Scientist: The target is a DjlA co-chaperone N-terminal domain-containing protein from Rhodocyclales, possibly just one domain of it: MYLNMLKQEEKSAFYSLAHALAVSHEGISEAEHNVLNSTLQEMGISKPAQLLDVKEACTVFVSNASKRIALLELLLIALVDDDFADDEETMVSKIVDYFGFDTSNIDRAASWAESILAGHRSGLRFIQG

The starting binder is a nanobody, numbered sequentially along its chain: QVQLVESGGGLVQAGGSLRLSCTASGRTDSIKVMAWFRQAPGKERDRVSAIKWDGVSTWYHDSVKGRFTISRDNAKNTVYLQMNSLKPEDTAVYYCAALVGYNSVFSVNYDYWGQGTQVTVSS

Where does it sit?

Colleague: On a largely helical surface. The structures and binding effects here are model predictions, not experimental findings. The binder's CDR2 meets the target's acidic Asp86 and Glu89. CDR3 covers a hydrophobic patch around target Leu75, Val92 and Ile106 and extends to Glu114 and Arg121. From the framework, Arg47 forms a salt bridge with target Asp107, and Asp62 hydrogen-bonds to target Thr103.

Scientist: With that design as the reference, what does S57Q+S107I do? Ser57 in CDR2 hydrogen-bonds to target Asp86 through both backbone and side chain and rests against Glu89. Ser107 in CDR3 only grazes target Leu79 and Glu114.

Colleague: The mutant is inferior by the score. Ile107 makes fuller contact with Leu79 and Glu114, but Gln57 touches Asp86 and Glu89 without the hydrogen bonds, and binder Val56 loses Asp86 too. The longer glutamine may push CDR2 away, though neither mutation is isolated.

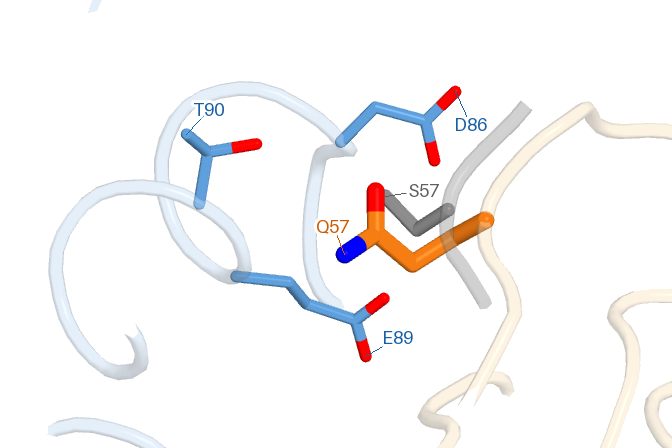
S57Q beside target Asp86, Glu89 and Thr90, with the old side chain gray, the new one orange and target residues blue. In every panel, a dashed line is a polar contact in that particular model; the text follows the consensus of the predictions, so the two can differ.

Scientist: And K32N+S57Y? Lys32 in CDR1 has no lasting contact with the target, while Ser57 has those bonds to Asp86.

Colleague: It comes out far behind in the prediction. Asn32 also stays clear of the target, and Tyr57 keeps only the Glu89 contact. Binder Val56 again loses Asp86, and Trp59 loses target Asp107. The ring probably crowds a spot suited to a small hydrogen-bond donor, although an indirect effect of K32N is possible.

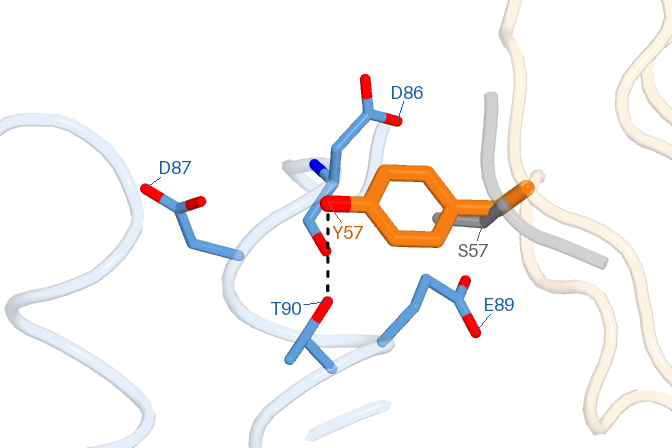
S57Y with target Asp86, Asp87, Glu89 and Thr90.

Scientist: What about S104T+F106M, both in CDR3? Ser104 touches target Phe84 and hydrogen-bonds to Glu89. Phe106 lies against target Leu75, Val92, Ser93 and Ile106.

Colleague: The pair is predicted to stabilize the complex and becomes the reference. Thr104 keeps both of serine's contacts, while Met106 touches just Leu75 and Val92. Elsewhere, binder Asn103 gains a hydrogen bond to the backbone of target Asp82, Tyr102 reaches target Glu114, and Lys52 reaches target Ala85. The loop may be settling more favorably, but the credit cannot be divided between the mutations.

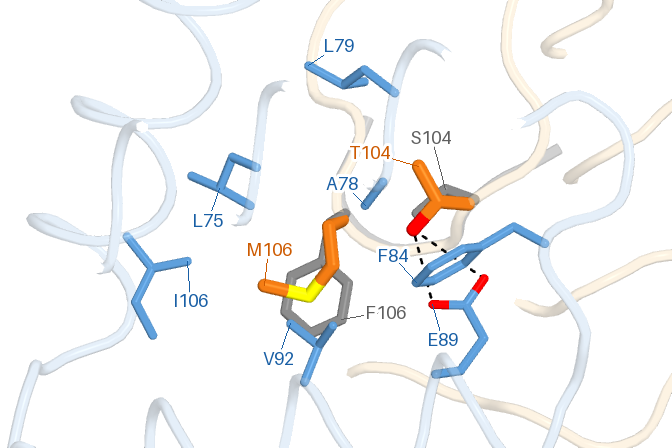
S104T+F106M among target Leu75, Leu79, Phe84, Glu89, Val92 and Ile106.

Scientist: Val108 in CDR3 nestles against target Asp107, Ala110 and Ser111, and its backbone hydrogen-bonds to Glu114. How does V108I fare?

Colleague: It is far inferior by the score. Ile108 retains only the Asp107 contact, and binder Asp62 loses its hydrogen bonds involving the backbones at target Thr103. One extra carbon may be awkward to fit so close to the helix.

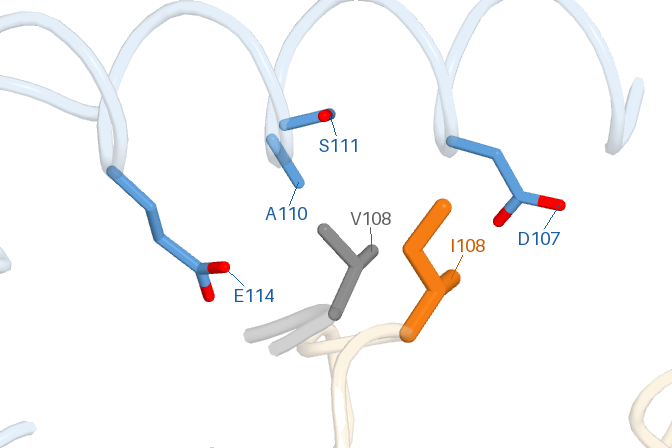
V108I with target Asp107, Ala110, Ser111 and Glu114.

Scientist: Take M106Y, where the methionine touches target Leu75 and Val92.

Colleague: That comes out ahead in the prediction, so the reference now carries Thr104 and Tyr106. The tyrosine keeps both contacts and adds target Ile106. A broad, rigid ring probably covers this hydrophobic patch better than a flexible methionine. Its hydroxyl shows no hydrogen bond, so the contacts reveal no special role for that group.

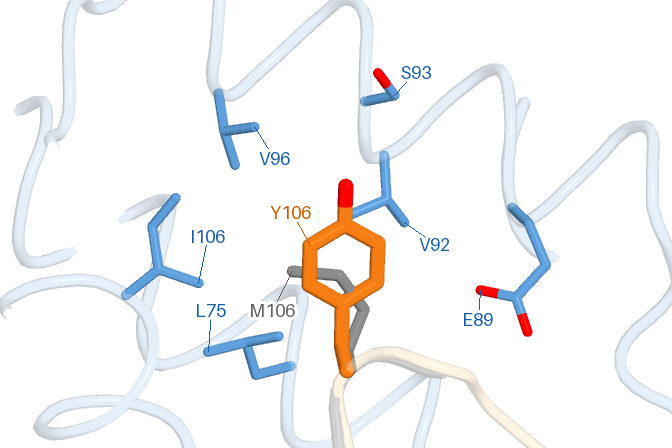
M106Y with target Leu75, Glu89, Val92, Ser93, Val96 and Ile106.

Scientist: What happens with V56L+Y106R? Val56 in CDR2 touches target Asp86 and bonds to it through its backbone, and Tyr106 covers the hydrophobic patch.

Colleague: They are predicted to destabilize the complex greatly, and no reliable binding arrangement emerges. Placing a charge among hydrophobic side chains is a likely cost, but the larger Leu56 could also disturb CDR2.

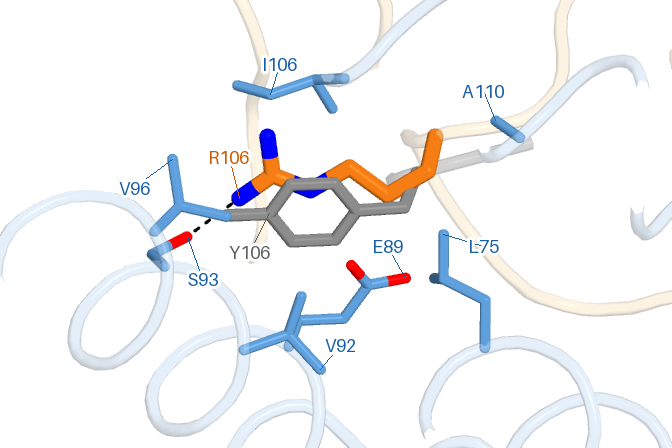
Y106R with target Leu75, Glu89, Val92, Val96 and Ile106.

Scientist: How about W59S+S107P? Trp59 in CDR2 leans on target Thr103 and Asp107, and in this reference Ser107 hydrogen-bonds to target Glu114.

Colleague: The mutant falls far behind in the prediction, with its placement uncertain. Serine cannot supply tryptophan's broad surface, while proline removes a hydroxyl and constrains the backbone. Either change could be responsible.

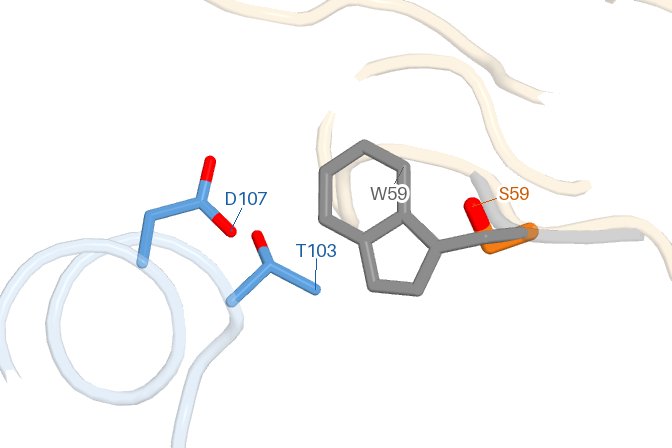
W59S, laid onto the earlier design's pose, with target Thr103 and Asp107.

Scientist: Tyr102 in CDR3 lies along target Leu79, Glu114 and Leu117 and hydrogen-bonds to Arg121. What does Y102F do?

Colleague: By the score it is far inferior, and the model cannot place the binder with confidence. Only the hydroxyl is removed, which suggests that this spot, flanked by charged residues, needs a polar group that the bare ring lacks.

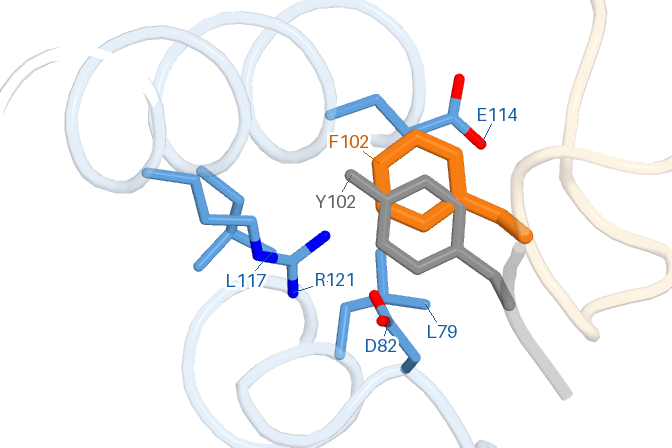
Y102F with target Leu79, Asp82, Glu114, Leu117 and Arg121.

Scientist: And S107R, replacing the serine that bonds to target Glu114?

Colleague: It comes out behind in the prediction. Arg107 forms a salt bridge with Glu114 and a hydrogen bond to the backbone of target Leu79. However, it sits near the like-charged target Arg121, and binder Tyr102 loses contact with Leu79 and Glu114. The arginine seems to compete with its own neighbor for room, so a new salt bridge need not be a net gain.

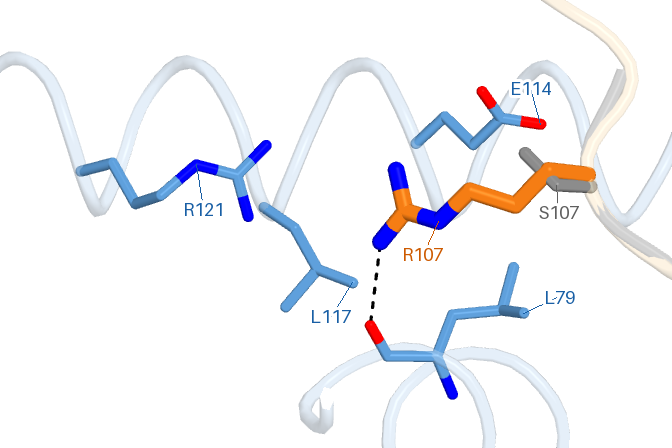
S107R with target Leu79, Glu114, Leu117 and Arg121.

Scientist: Consider Y102D+V108I. Tyr102 spans the surface from target Leu79 to Arg121, and Val108 sits by target Ala110 and Ser111.

Colleague: A large destabilization of the complex is predicted. Asp102 loses the tyrosine's contacts and brings a negative charge near target Glu114, to which binder Ser107 no longer bonds. Repulsion is plausible. Ile108 keeps all of valine's contacts here, so its earlier loss of them is not inevitable, and its share of this result is unclear.

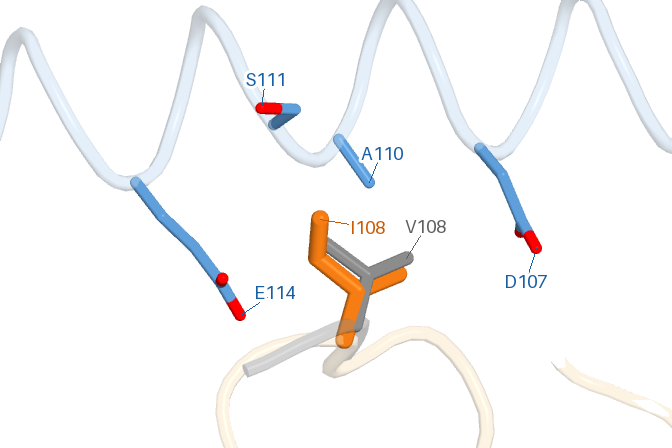
V108I with target Asp107, Ala110, Ser111 and Glu114.

Scientist: What of S107G, at the serine whose partner is target Glu114?

Colleague: The prediction puts it far behind and yields no dependable pose. Glycine has no hydroxyl to offer and may make CDR3 too flexible. Together with the arginine result, this suggests a position suited to a small polar side chain.

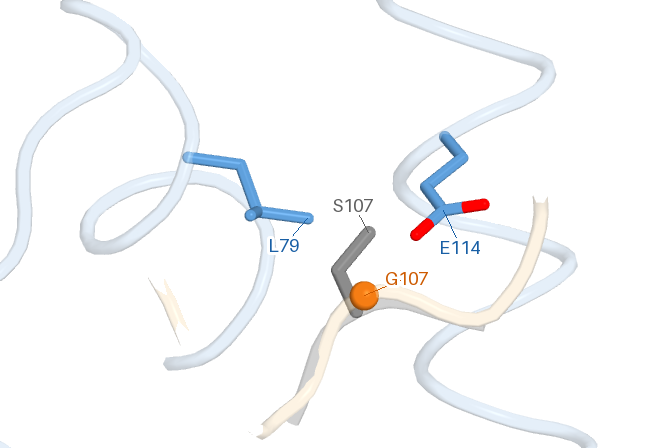
S107G with target Leu79 and Glu114.

Scientist: How does Y102F+Y106F compare? Tyr102 bonds to target Arg121, and Tyr106 contacts target Leu75, Val92 and Ile106.

Colleague: It is inferior by the score, by a wide margin. Phe102 touches target Glu114, Leu117 and Arg121 without the hydrogen bond. Phe106 leaves Leu75, keeps Val92 and Ile106, and adds target Phe84 and Glu89. Since Y102F alone already does so poorly, this says little about the hydroxyl at 106.

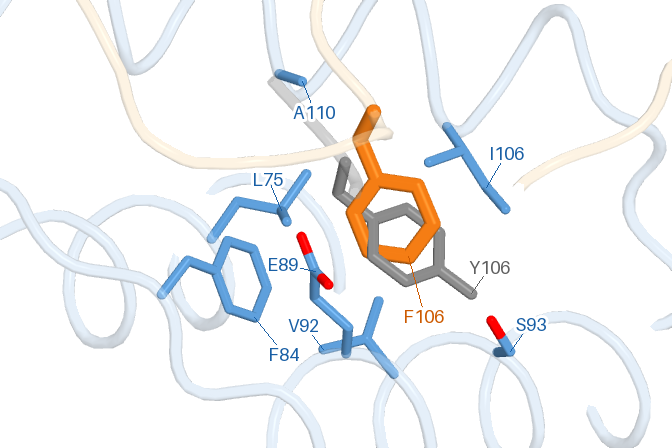
Y106F with target Leu75, Phe84, Glu89, Val92 and Ile106.

Scientist: Val108 uses its side chain against the target helix and its backbone to bond to target Glu114. What about V108P?

Colleague: Proline is predicted to destabilize the complex severely, and the binder's position is unresolved. It has no backbone NH to donate, so it probably forfeits that bond, and it may also bend the loop.

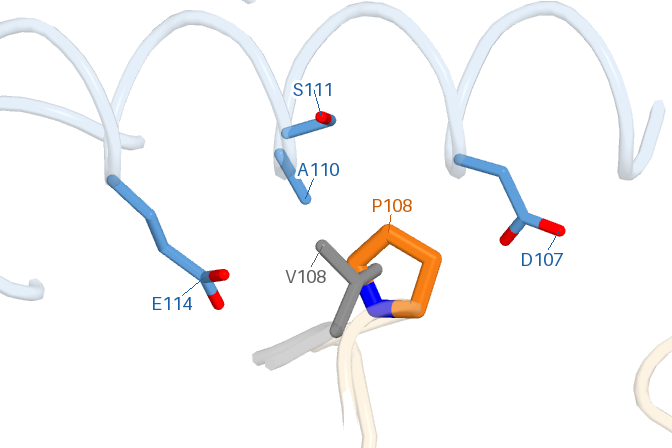
V108P with target Asp107, Ala110, Ser111 and Glu114.

Scientist: And K52M+V108K? Lys52 in CDR2 forms a salt bridge with target Glu89 and hydrogen-bonds to the backbone of Phe84. Val108 occupies its place by target Ala110.

Colleague: This mutant lands far behind in the prediction, without a trustworthy pose. Methionine cannot reproduce lysine's polar interactions, and a long, charged Lys108 may fit poorly despite the acidic residues nearby. The two effects cannot be separated.

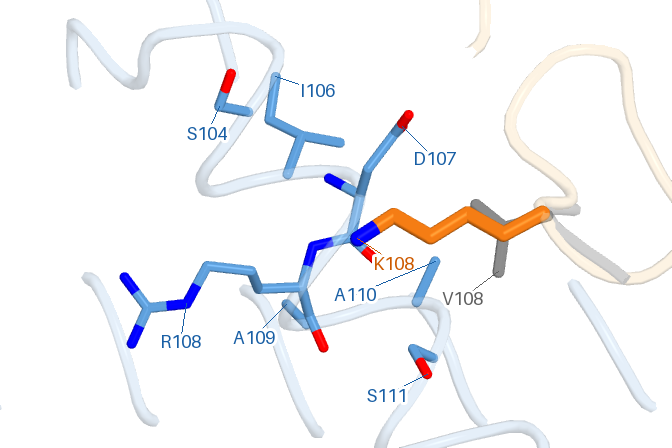
V108K, laid onto the earlier design's pose, with target Asp107, Arg108, Ala110 and Ser111.

Scientist: What does N103S+V108D give? Asn103 in CDR3 bonds to the backbone of target Asp82, and Val108 contacts target Asp107, Ala110, Ser111 and Glu114.

Colleague: A mutant far inferior by the score, whose docking is uncertain. Aspartate would plausibly be repelled by Asp107 and Glu114, and the shorter Ser103 might not reach Asp82.

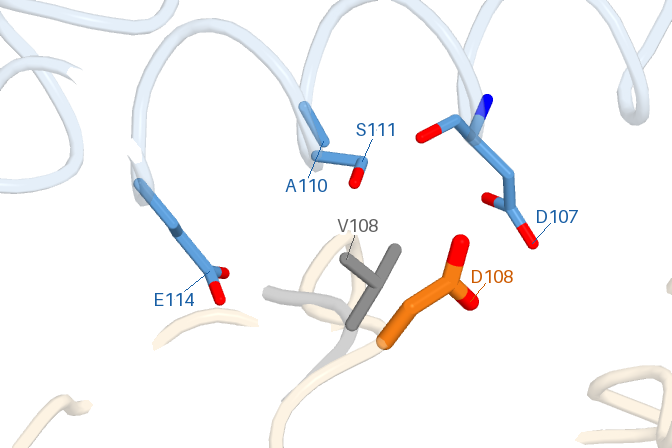
V108D, laid onto the earlier design's pose, with target Asp107, Ala110, Ser111 and Glu114.

Scientist: How about S57T+Y102R? Ser57 bonds to target Asp86 and touches Glu89, while Tyr102 meets target Leu79, Glu114, Leu117 and Arg121.

Colleague: It comes out about level in the prediction, and the reference stays. Thr57 preserves all of serine's contacts, as expected of another small hydroxyl residue. Arg102 forms a salt bridge with Glu114 and bonds to the backbone of Leu79, but lies close to Arg121. Those new bonds may offset the repulsion and the lost ring, though the two mutations could also mask each other.

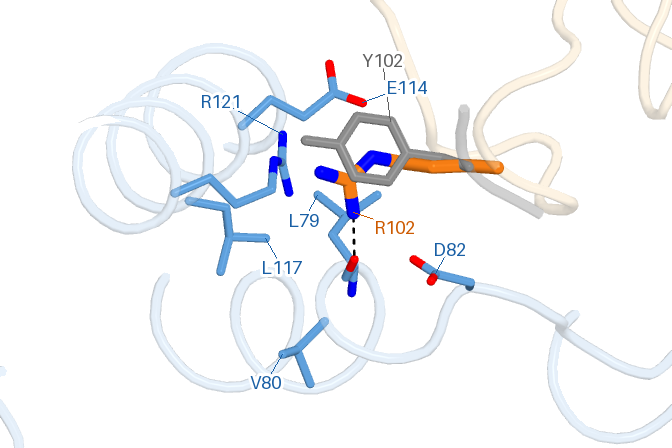
Y102R with target Leu79, Asp82, Glu114, Leu117 and Arg121.

Scientist: Which design is best overall?

Colleague: The one carrying S104T+F106Y relative to the start. It comes out far ahead of the starting design in the prediction, with a confidently modelled interface: QVQLVESGGGLVQAGGSLRLSCTASGRTDSIKVMAWFRQAPGKERDRVSAIKWDGVSTWYHDSVKGRFTISRDNAKNTVYLQMNSLKPEDTAVYYCAALVGYNTVYSVNYDYWGQGTQVTVSS

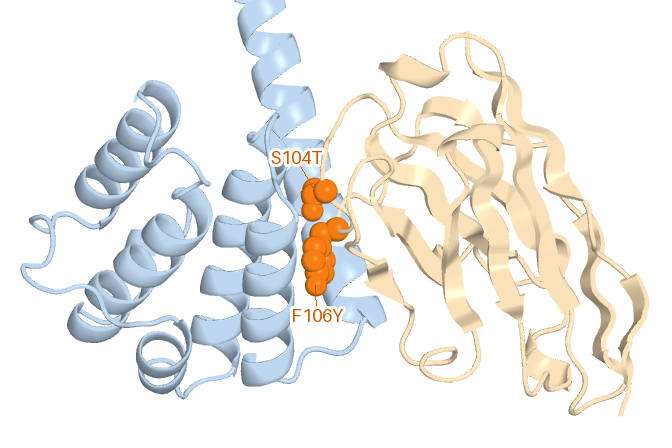
The whole final complex, with the target pale blue, the binder pale orange and the side chains that differ from the start as orange spheres.

Scientist: So what does this target want from a binder?

Colleague: The predictions favor a hydrophobic contact surrounded by well-fitted polar ones. In CDR3, that means tyrosine at 106 over target Leu75, Val92 and Ile106, with threonine at 104 bonding to Glu89. Target Glu114 is best served by a small polar Ser107 and the backbone of a compact Val108, helped by Asn109. Position 102 favors a long side chain with a hydrogen-bonding tip, either tyrosine or, alongside Thr57, arginine.

In CDR2, the predictions favor serine or threonine at 57 for target Asp86. Lys52, Val56 and Trp59 are worth keeping, although each is changed only in a pair, and the framework's Arg47 and Asp62 still contact the target. The changes to avoid are bulk at 57, 107 or 108, glycine at 107, proline at 107 or 108, phenylalanine at 102, and probably positive charge on the hydrophobic patch or negative charge beside target Glu114.